Biochemist: The target is the N-terminal methionine acetyltransferase NatE from Rotaria: MNRFFSRRIKKAKKNSSSIQIYHHRLFPWEDLIDVLYPLFYADYQYEDLIALINAANHIFCAYDENEGCVGCALLKDSSIRGLYVSLFGVRQSSQHRGVGTQLLEKIIRWARRTYYRFISLHVHVLNHKAIGLYEKVGFRKEDYLTNFYYQSSKPKPDAFQMILYLR

The starting minibinder is: MNRPLVYVILLDMKGEDKRELSAAFDEFVELYRKYRANGRRLSEEDKRRAREALETMRRILEGTPFAGIVRNEAKILE

The predicted pose of the binder on its target:
């Protein structure tokens, strides 16, 4: 065990372990479910989550050296060279560490180097935290969809469609 | 079976199957809203409409990775 490295790294990291972001078509489904299920169980059946994982064309995962997978994004190709974020989540315990921003910036940088024209997503209109994050990295509200989350018991089951144009 | 999942499914579809799935899903959504508004109950006619919509979706999704999602929705009509 490299004890010298561990002490130097811990001191330099200001109370956080390192985050490494990976891009693959496939990840262990357990890693993805452990992040997504606690975040989405109220609105998605377990089988829905598995179906979305299996449907993804690209997956980005953020790994913490001590905690494993702490965040992920499921991406779906769409017509006219669009890229759709079907699910995006960061463990509640890791949401104060900039993991979400790092994931989105990695996705955006990668997408700019490829053939995609835009990235799009849907977000609950009352999810101000997520909306703020998406706006910070360049997404704009482009449409309002009434009752998009028709099964939700929340007071406004509406979504914004948000888009980031890559040109 | 939620709207975001159906959206992803429709992204891969074209032609008549896409239009038919979309229409069946819209019908189911309307009936689900009626169900919620009516104390989680449907008339026998609305149950028939919901069954037809679910059967249409099940037929179209048969043999795809999404075939199982419609089974979960059938519980709403019990």
């Amino acid at each position: 065990m490299n004890r010298f490295f561990s002490r130097r790294i811990k001191k330099a990291k200001k109370n956080s372990s390192s985050i490494q972001i990976y891009h693959h078509r496939l990840f262990p489904w357990e890693d993805l479910i452990d992040v997504l299920y606690p975040l989405f169980y109220a609105d998605y059946q377990y089988e829905d989550l598995i179906a979305l994982i299996n449907a993804a064309n690209h997956i980005f995962c953020a790994y913490d050296e001590n905690e494993g997978c702490v965040g992920c994004a499921l991406l779906k190709d769409s017509s006219i060279r669009g890229l759709y974020v079907s699910l995006f989540g960061v463990r509640q315990s890791s949401q104060h560490r900039g993991v979400g921003t790092q994931l989105l910036e990695k996705i955006i940088r990668w997408a700019r180097r490829t053939y995609y024209r835009f990235i799009s997503l849907h977000v609950h209109v009352l999810n101000h935290k997520a909306i703020g994050l998406y706006e910070k990295v360049g997404f704009r509200k482009e449409d309002y969809l009434t009752n998009f989350y028709y099964q939700s018991s929340k007071p406004k089951p509406d979504a914004f469609q948000m888009i980031l144009y890559l040109r | 079976m939620n709207r975001p999942l159906v959206y992803v499914i429709l992204l891969d579809m074209k032609g008549e199957d896409k239009r038919e799935l979309s229409a069946a899903f819209d019908e189911f959504v309307e009936l689900y809203r009626k169900y919620r508004a009516n104390g989680r109950r449907l008339s026998e006619e609305d149950k028939r409409r919901a069954r037809e919509a679910l059967e249409t979706m099940r037929r179209i999704l048969e043999g795809t990775p999404f075939a199982g999602i419609v089974r979960n929705e059938a519980k709403i009509l019990e």

How does it sit?

Structural biologist: Structures and outcomes here are all computed, so any statement about binding is a prediction. Binder helix 1 lies against target Y44, D48, L52, Y84, H122 and F148, with binder D12 forming a salt bridge to target K76. Helix 2 meets the target loop around Y150, and binder F66 rests on target A51 and A55.

Biochemist: The first candidate combines Y7->E in helix 1 with R33->S in helix 2. What happens?

Structural biologist: It scores above the start, and both substitutions carry forward. E7 keeps tyrosine's contacts with target Y84 and H122 and adds F148. S33 hydrogen-bonds to target N147, which arginine simply leaned against. Either could be responsible.

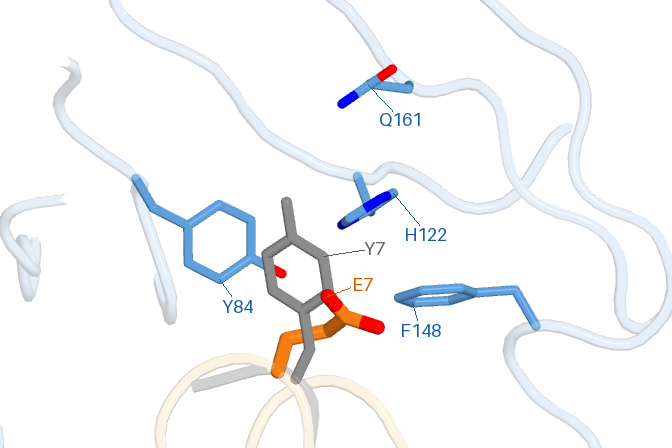
Y7->E near target Y84, H122 and F148, with the old side chain gray, the new one orange and target residues blue. Throughout, dashed lines are the polar contacts of just the one model drawn; only those that persist from model to model count as bonds in the text.

Biochemist: What about N72->Y, in a binder loop?

Structural biologist: A predicted loss. Neither residue touches the target consistently. Binder N2 switches its hydrogen bond from target D48 to the D43 backbone, but the contacts offer no clear explanation.

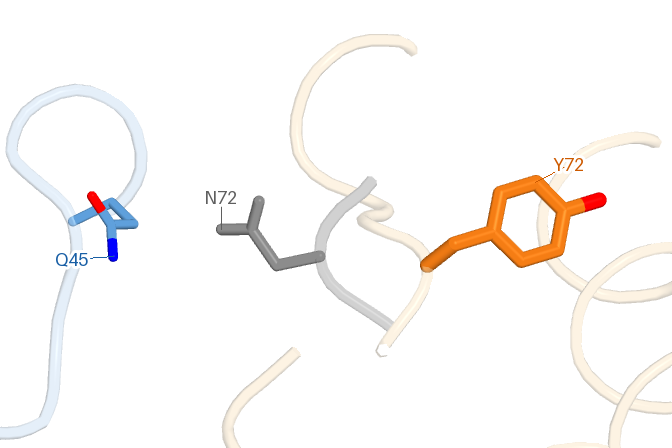
N72->Y with target Q45.

Biochemist: And P4->E, early in helix 1?

Structural biologist: By the model, it is more likely to bind, so E4 stays. Proline rested against target Y44 and F148. Glutamate keeps the Y44 contact and adds a hydrogen bond to it, which proline's side chain cannot make and which may contribute.

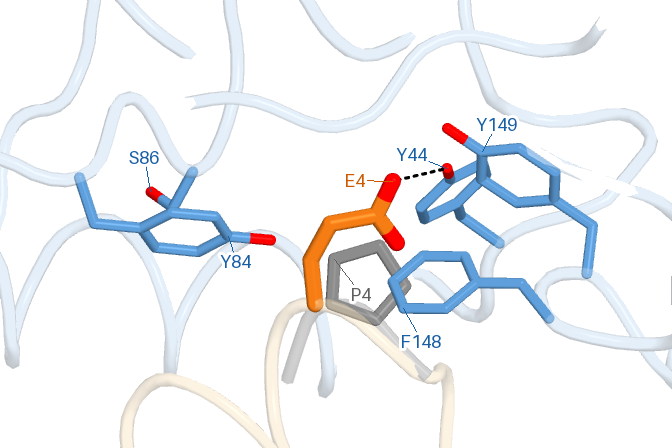
P4->E among target Y44, F148 and Y149.

Biochemist: How do E7->P, L11->I, V29->L and Y32->F fare together?

Structural biologist: They score far below the best design so far, and the model cannot place the binder reliably. The original residues touched target Y84 from helix 1 and Y150 from helix 2. Proline could disrupt helix 1, though no substitution is isolated.

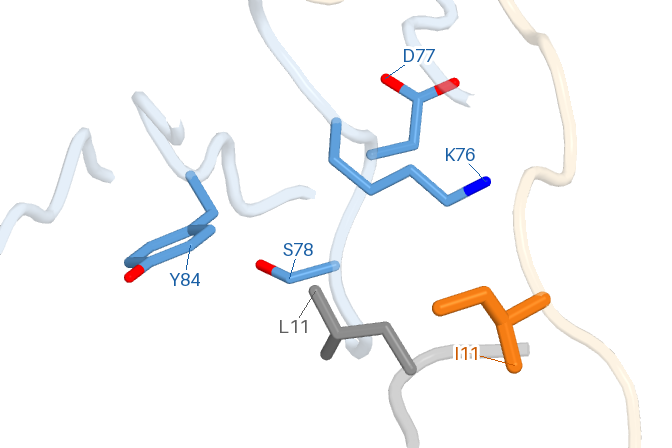
L11->I laid onto the earlier design's pose, near target K76, S78 and Y84.

Biochemist: What does E4->N do?

Structural biologist: It makes the design less likely to bind, by the model. Asparagine still hydrogen-bonds to target Y44 and adds a bond to the S86 backbone, but no longer nestles against Y44. Glutamate's length or charge may matter beyond hydrogen bonding.

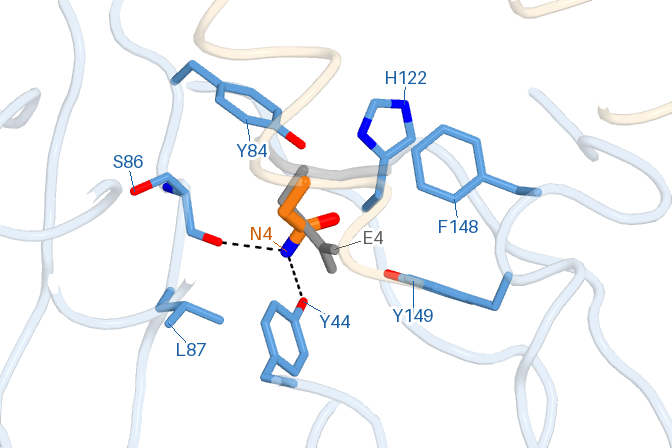
E4->N with target Y44 and S86.

Biochemist: And Y32->A, in helix 2?

Structural biologist: This candidate scores below the best design so far. Tyrosine lay against target Y150 and Q151, whereas alanine only grazes Y150. The large ring probably supplies packing that a methyl group cannot.

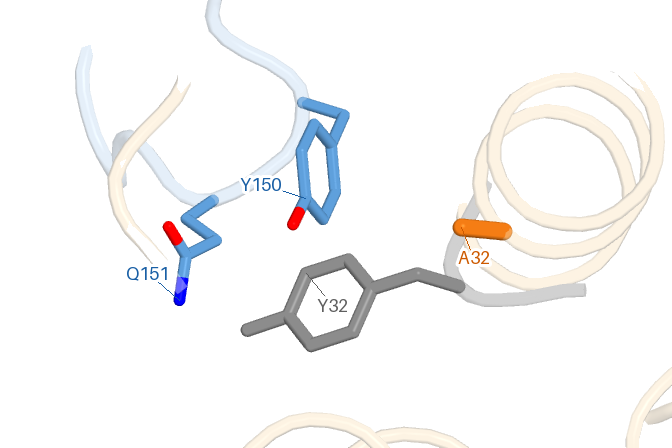
Y32->A beside target Y150 and Q151.

Biochemist: What comes of L5->I, L11->V, F25->Q and R71->A together?

Structural biologist: A large predicted loss. I5 loses target A51, and the shorter V11 keeps S78 but loses K76 and Y84. Q25 replaces ring packing on target Y150 with a hydrogen bond. A71 gives up arginine's hydrogen bond to target Q45 and salt bridges to E47 and D48. Any of these could contribute.

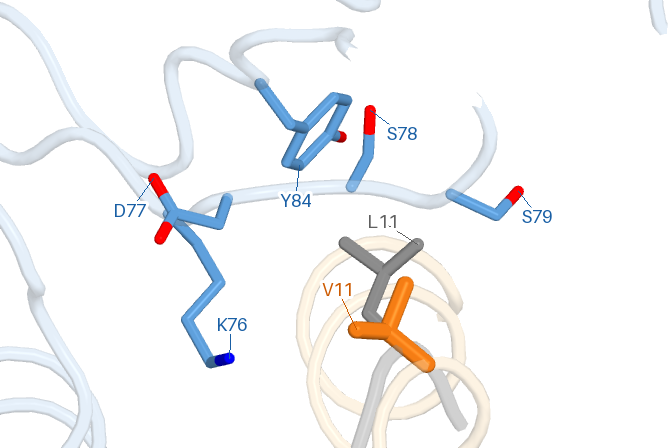
L11->V near target K76, S78 and Y84.

Biochemist: How about V8->I, in helix 1?

Structural biologist: The model rates it less likely to bind. Valine fits among target L52, K76 and Y84. Isoleucine loses L52 despite being larger, and binder L11 loses target K76, suggesting that the extra carbon shifts a snug fit.

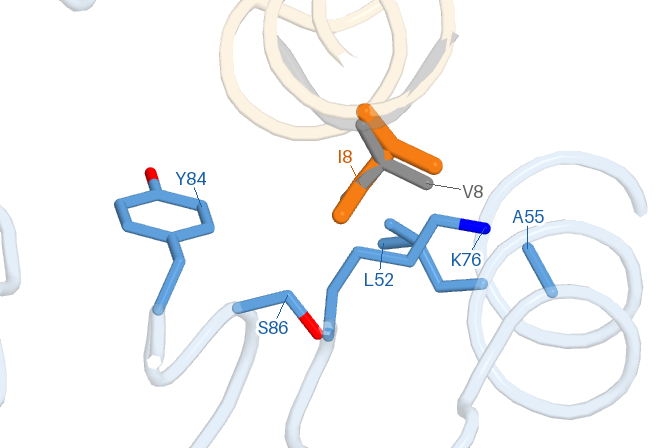
V8->I among target L52, K76 and Y84.

Biochemist: What if E7->K reverses the charge?

Structural biologist: The score falls below the best design so far. Lysine keeps target Y84 and H122 but misses F148. Glutamate may suit this aromatic cluster in shape or charge, although no salt bridge appears.

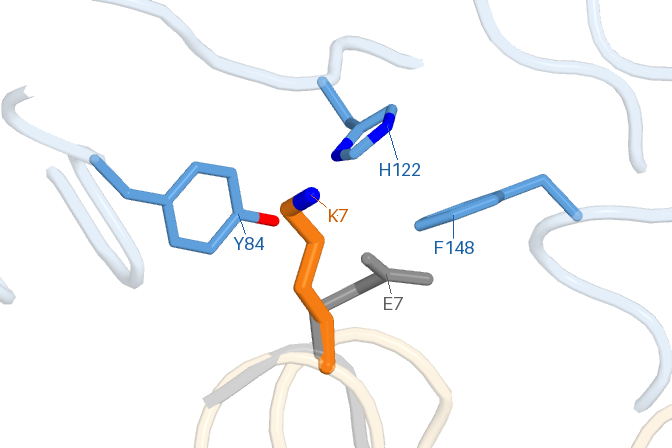
E7->K with target Y84, H122 and F148.

Biochemist: And V8->Y?

Structural biologist: The predicted loss is large, and no dependable binding arrangement emerges. Valine's space among target L52, K76 and Y84 is probably too small for a ring, consistent with the isoleucine result.

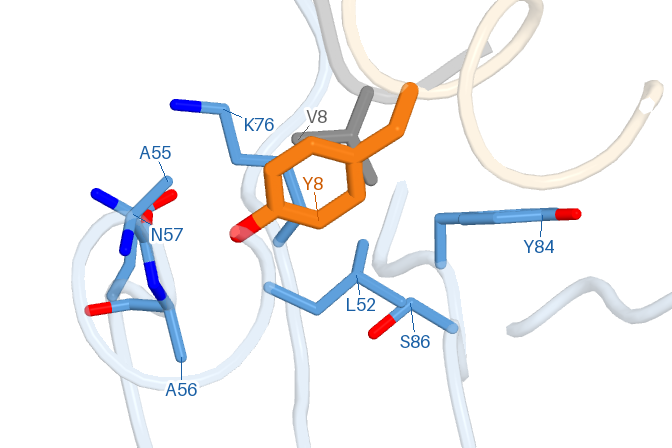
V8->Y near target L52, K76 and Y84.

Biochemist: What about Y32->F with E73->H, in helix 4?

Structural biologist: The pair is far less likely to bind, by the model. F32 keeps target Y150 but loses Q151. E73 only brushed target Q151, while H73 touches and hydrogen-bonds to Y150. Elsewhere, binder F66 loses target A55. The new bond evidently does not compensate, and neither substitution can be singled out.

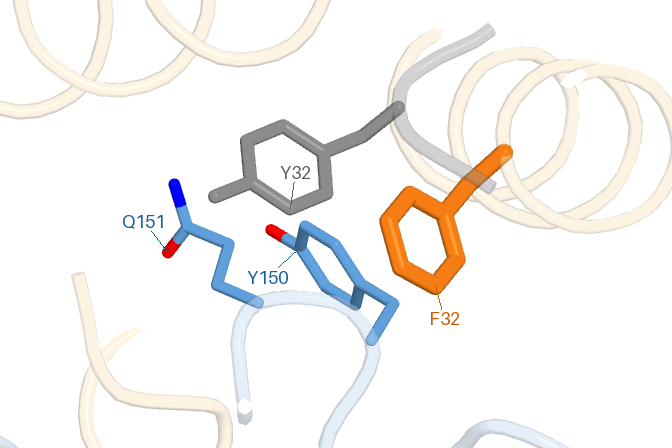
Y32->F beside target Y150 and Q151.

Biochemist: Next, R3->V, L5->I, Y32->R and I69->D?

Structural biologist: That candidate scores far below the best design so far, with its placement uncertain. Previously, R3 touched target F148, L5 met D48, A51 and L52, and Y32 lay against Y150. D69 might put negative charge near target E47 and D48, which isoleucine skimmed, but the cause is unresolved.

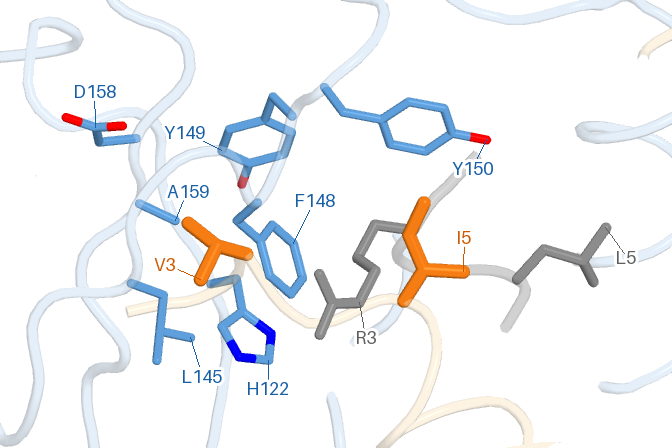
L5->I and R3->V laid onto the earlier design's pose, with target F148, Y149 and Y150.

Biochemist: What happens with E4->A and E7->L?

Structural biologist: Together they give a predicted loss. A4 loses the hydrogen bond to target Y44 and hardly reaches it. L7 retains target F148 but loses Y84 and H122. Nonpolar side chains do not automatically suit an aromatic surface, though the two effects cannot be separated.

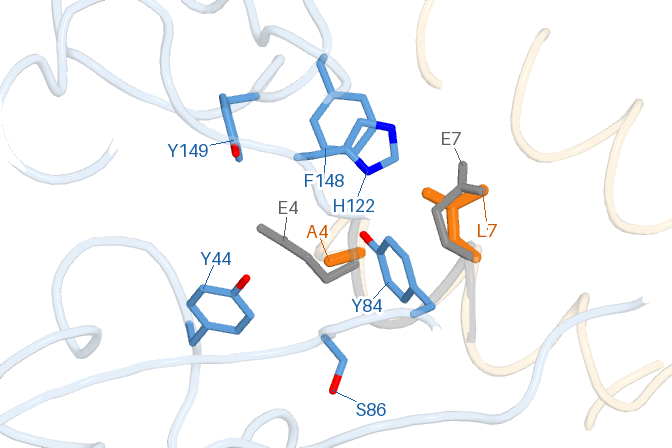
E4->A and E7->L near target Y44, Y84, H122 and F148.

Biochemist: And S33->M?

Structural biologist: A predicted gain, and M33 carries forward. Serine by now has only a faint contact with target N147, whereas methionine lies against both N147 and Y150. Its long, flexible side chain probably fills space beside that loop. Binder Y32 loses target Q151, so that contact seems dispensable.

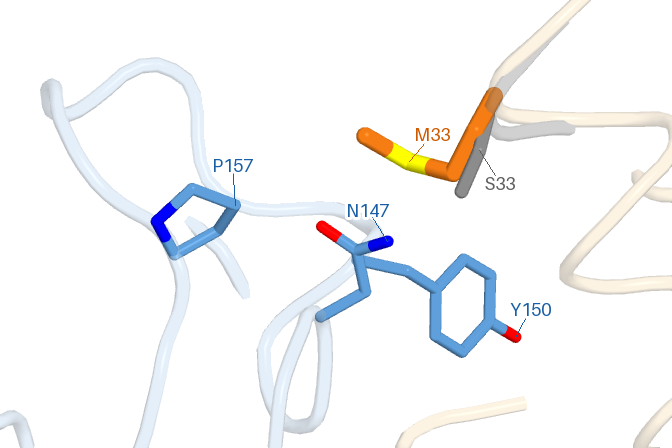
S33->M with target N147 and Y150.

Biochemist: What about N2->A, F66->Y, I69->V and I76->T together?

Structural biologist: They score above the best design so far, and all are kept. A2 retains the contact with target Y44 and the backbone hydrogen bond to D48, and now also sits against D48. Y66 rests on target A55 as phenylalanine did, while binder V69 and T76 make no lasting contact. Binder R3 gains a hydrogen bond to the target F148 backbone. The credit cannot be divided.

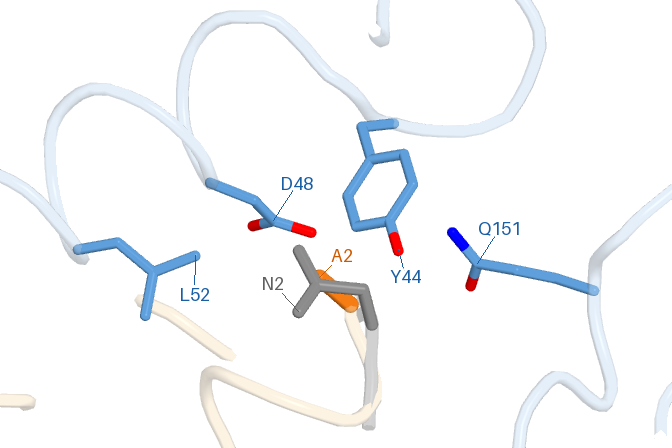
N2->A near target Y44 and D48.

Biochemist: How does R3->A fare?

Structural biologist: It scores about level, so R3 stays. Alanine loses the hydrogen bond to the target F148 backbone but still touches that residue, suggesting the bond adds little.

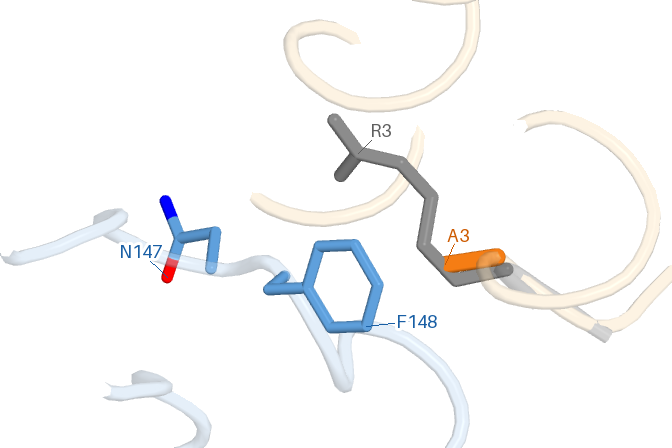
R3->A beside target N147 and F148.

Biochemist: And F25->M, in helix 2?

Structural biologist: By the model, it is less likely to bind. Both side chains meet target Y150, but a rigid aromatic ring may fit better. Binder R71 also loses its salt bridge to target D48, so the effect may be partly indirect.

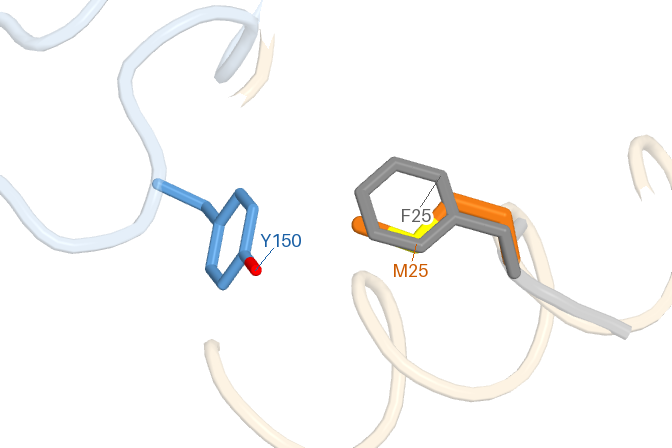
F25->M with target Y150.

Biochemist: Which design comes out best overall?

Structural biologist: The one carrying N2->A, P4->E, Y7->E, R33->M, F66->Y, I69->V and I76->T. It scores far above the start, with a confidently predicted interface: MARELVEVILLDMKGEDKRELSAAFDEFVELYMKYRANGRRLSEEDKRRAREALETMRRILEGTPYAGVVRNEAKTLE

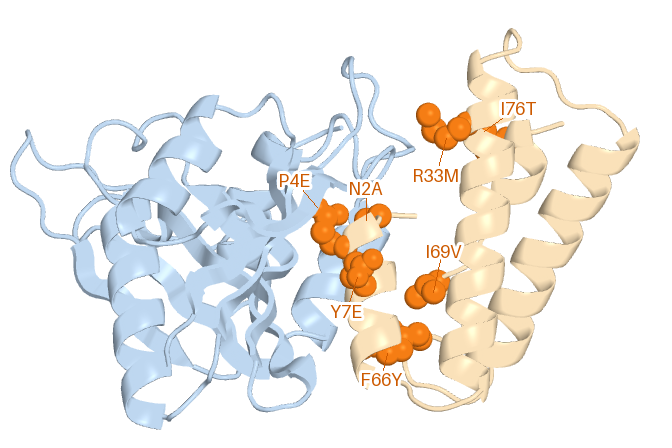
The final complex, with the target pale blue, the binder pale orange and side chains that differ from the start as orange spheres.

Biochemist: So what does this target want from a binder?

Structural biologist: On helix 1, the predictions favor glutamate at 4, against target Y44, and at 7, against target Y84, H122 and F148. Position 8 suits a compact valine. Binder L5 and L11 supply hydrophobic packing, though neither is tested alone, and D12 pairs with target K76.

On helix 2, they favor surrounding target Y150 with aromatic rings at 25 and 32 and methionine at 33, supported by binder F28 and V29. Binder R71 complements target D48, although its own contribution is not isolated, while position 3 tolerates alanine.

The predictions argue against enlarging position 8, shortening 4, putting lysine at 7, or removing the rings at 25 and 32. An added hydrogen bond does not by itself ensure a predicted gain, especially when packing is lost.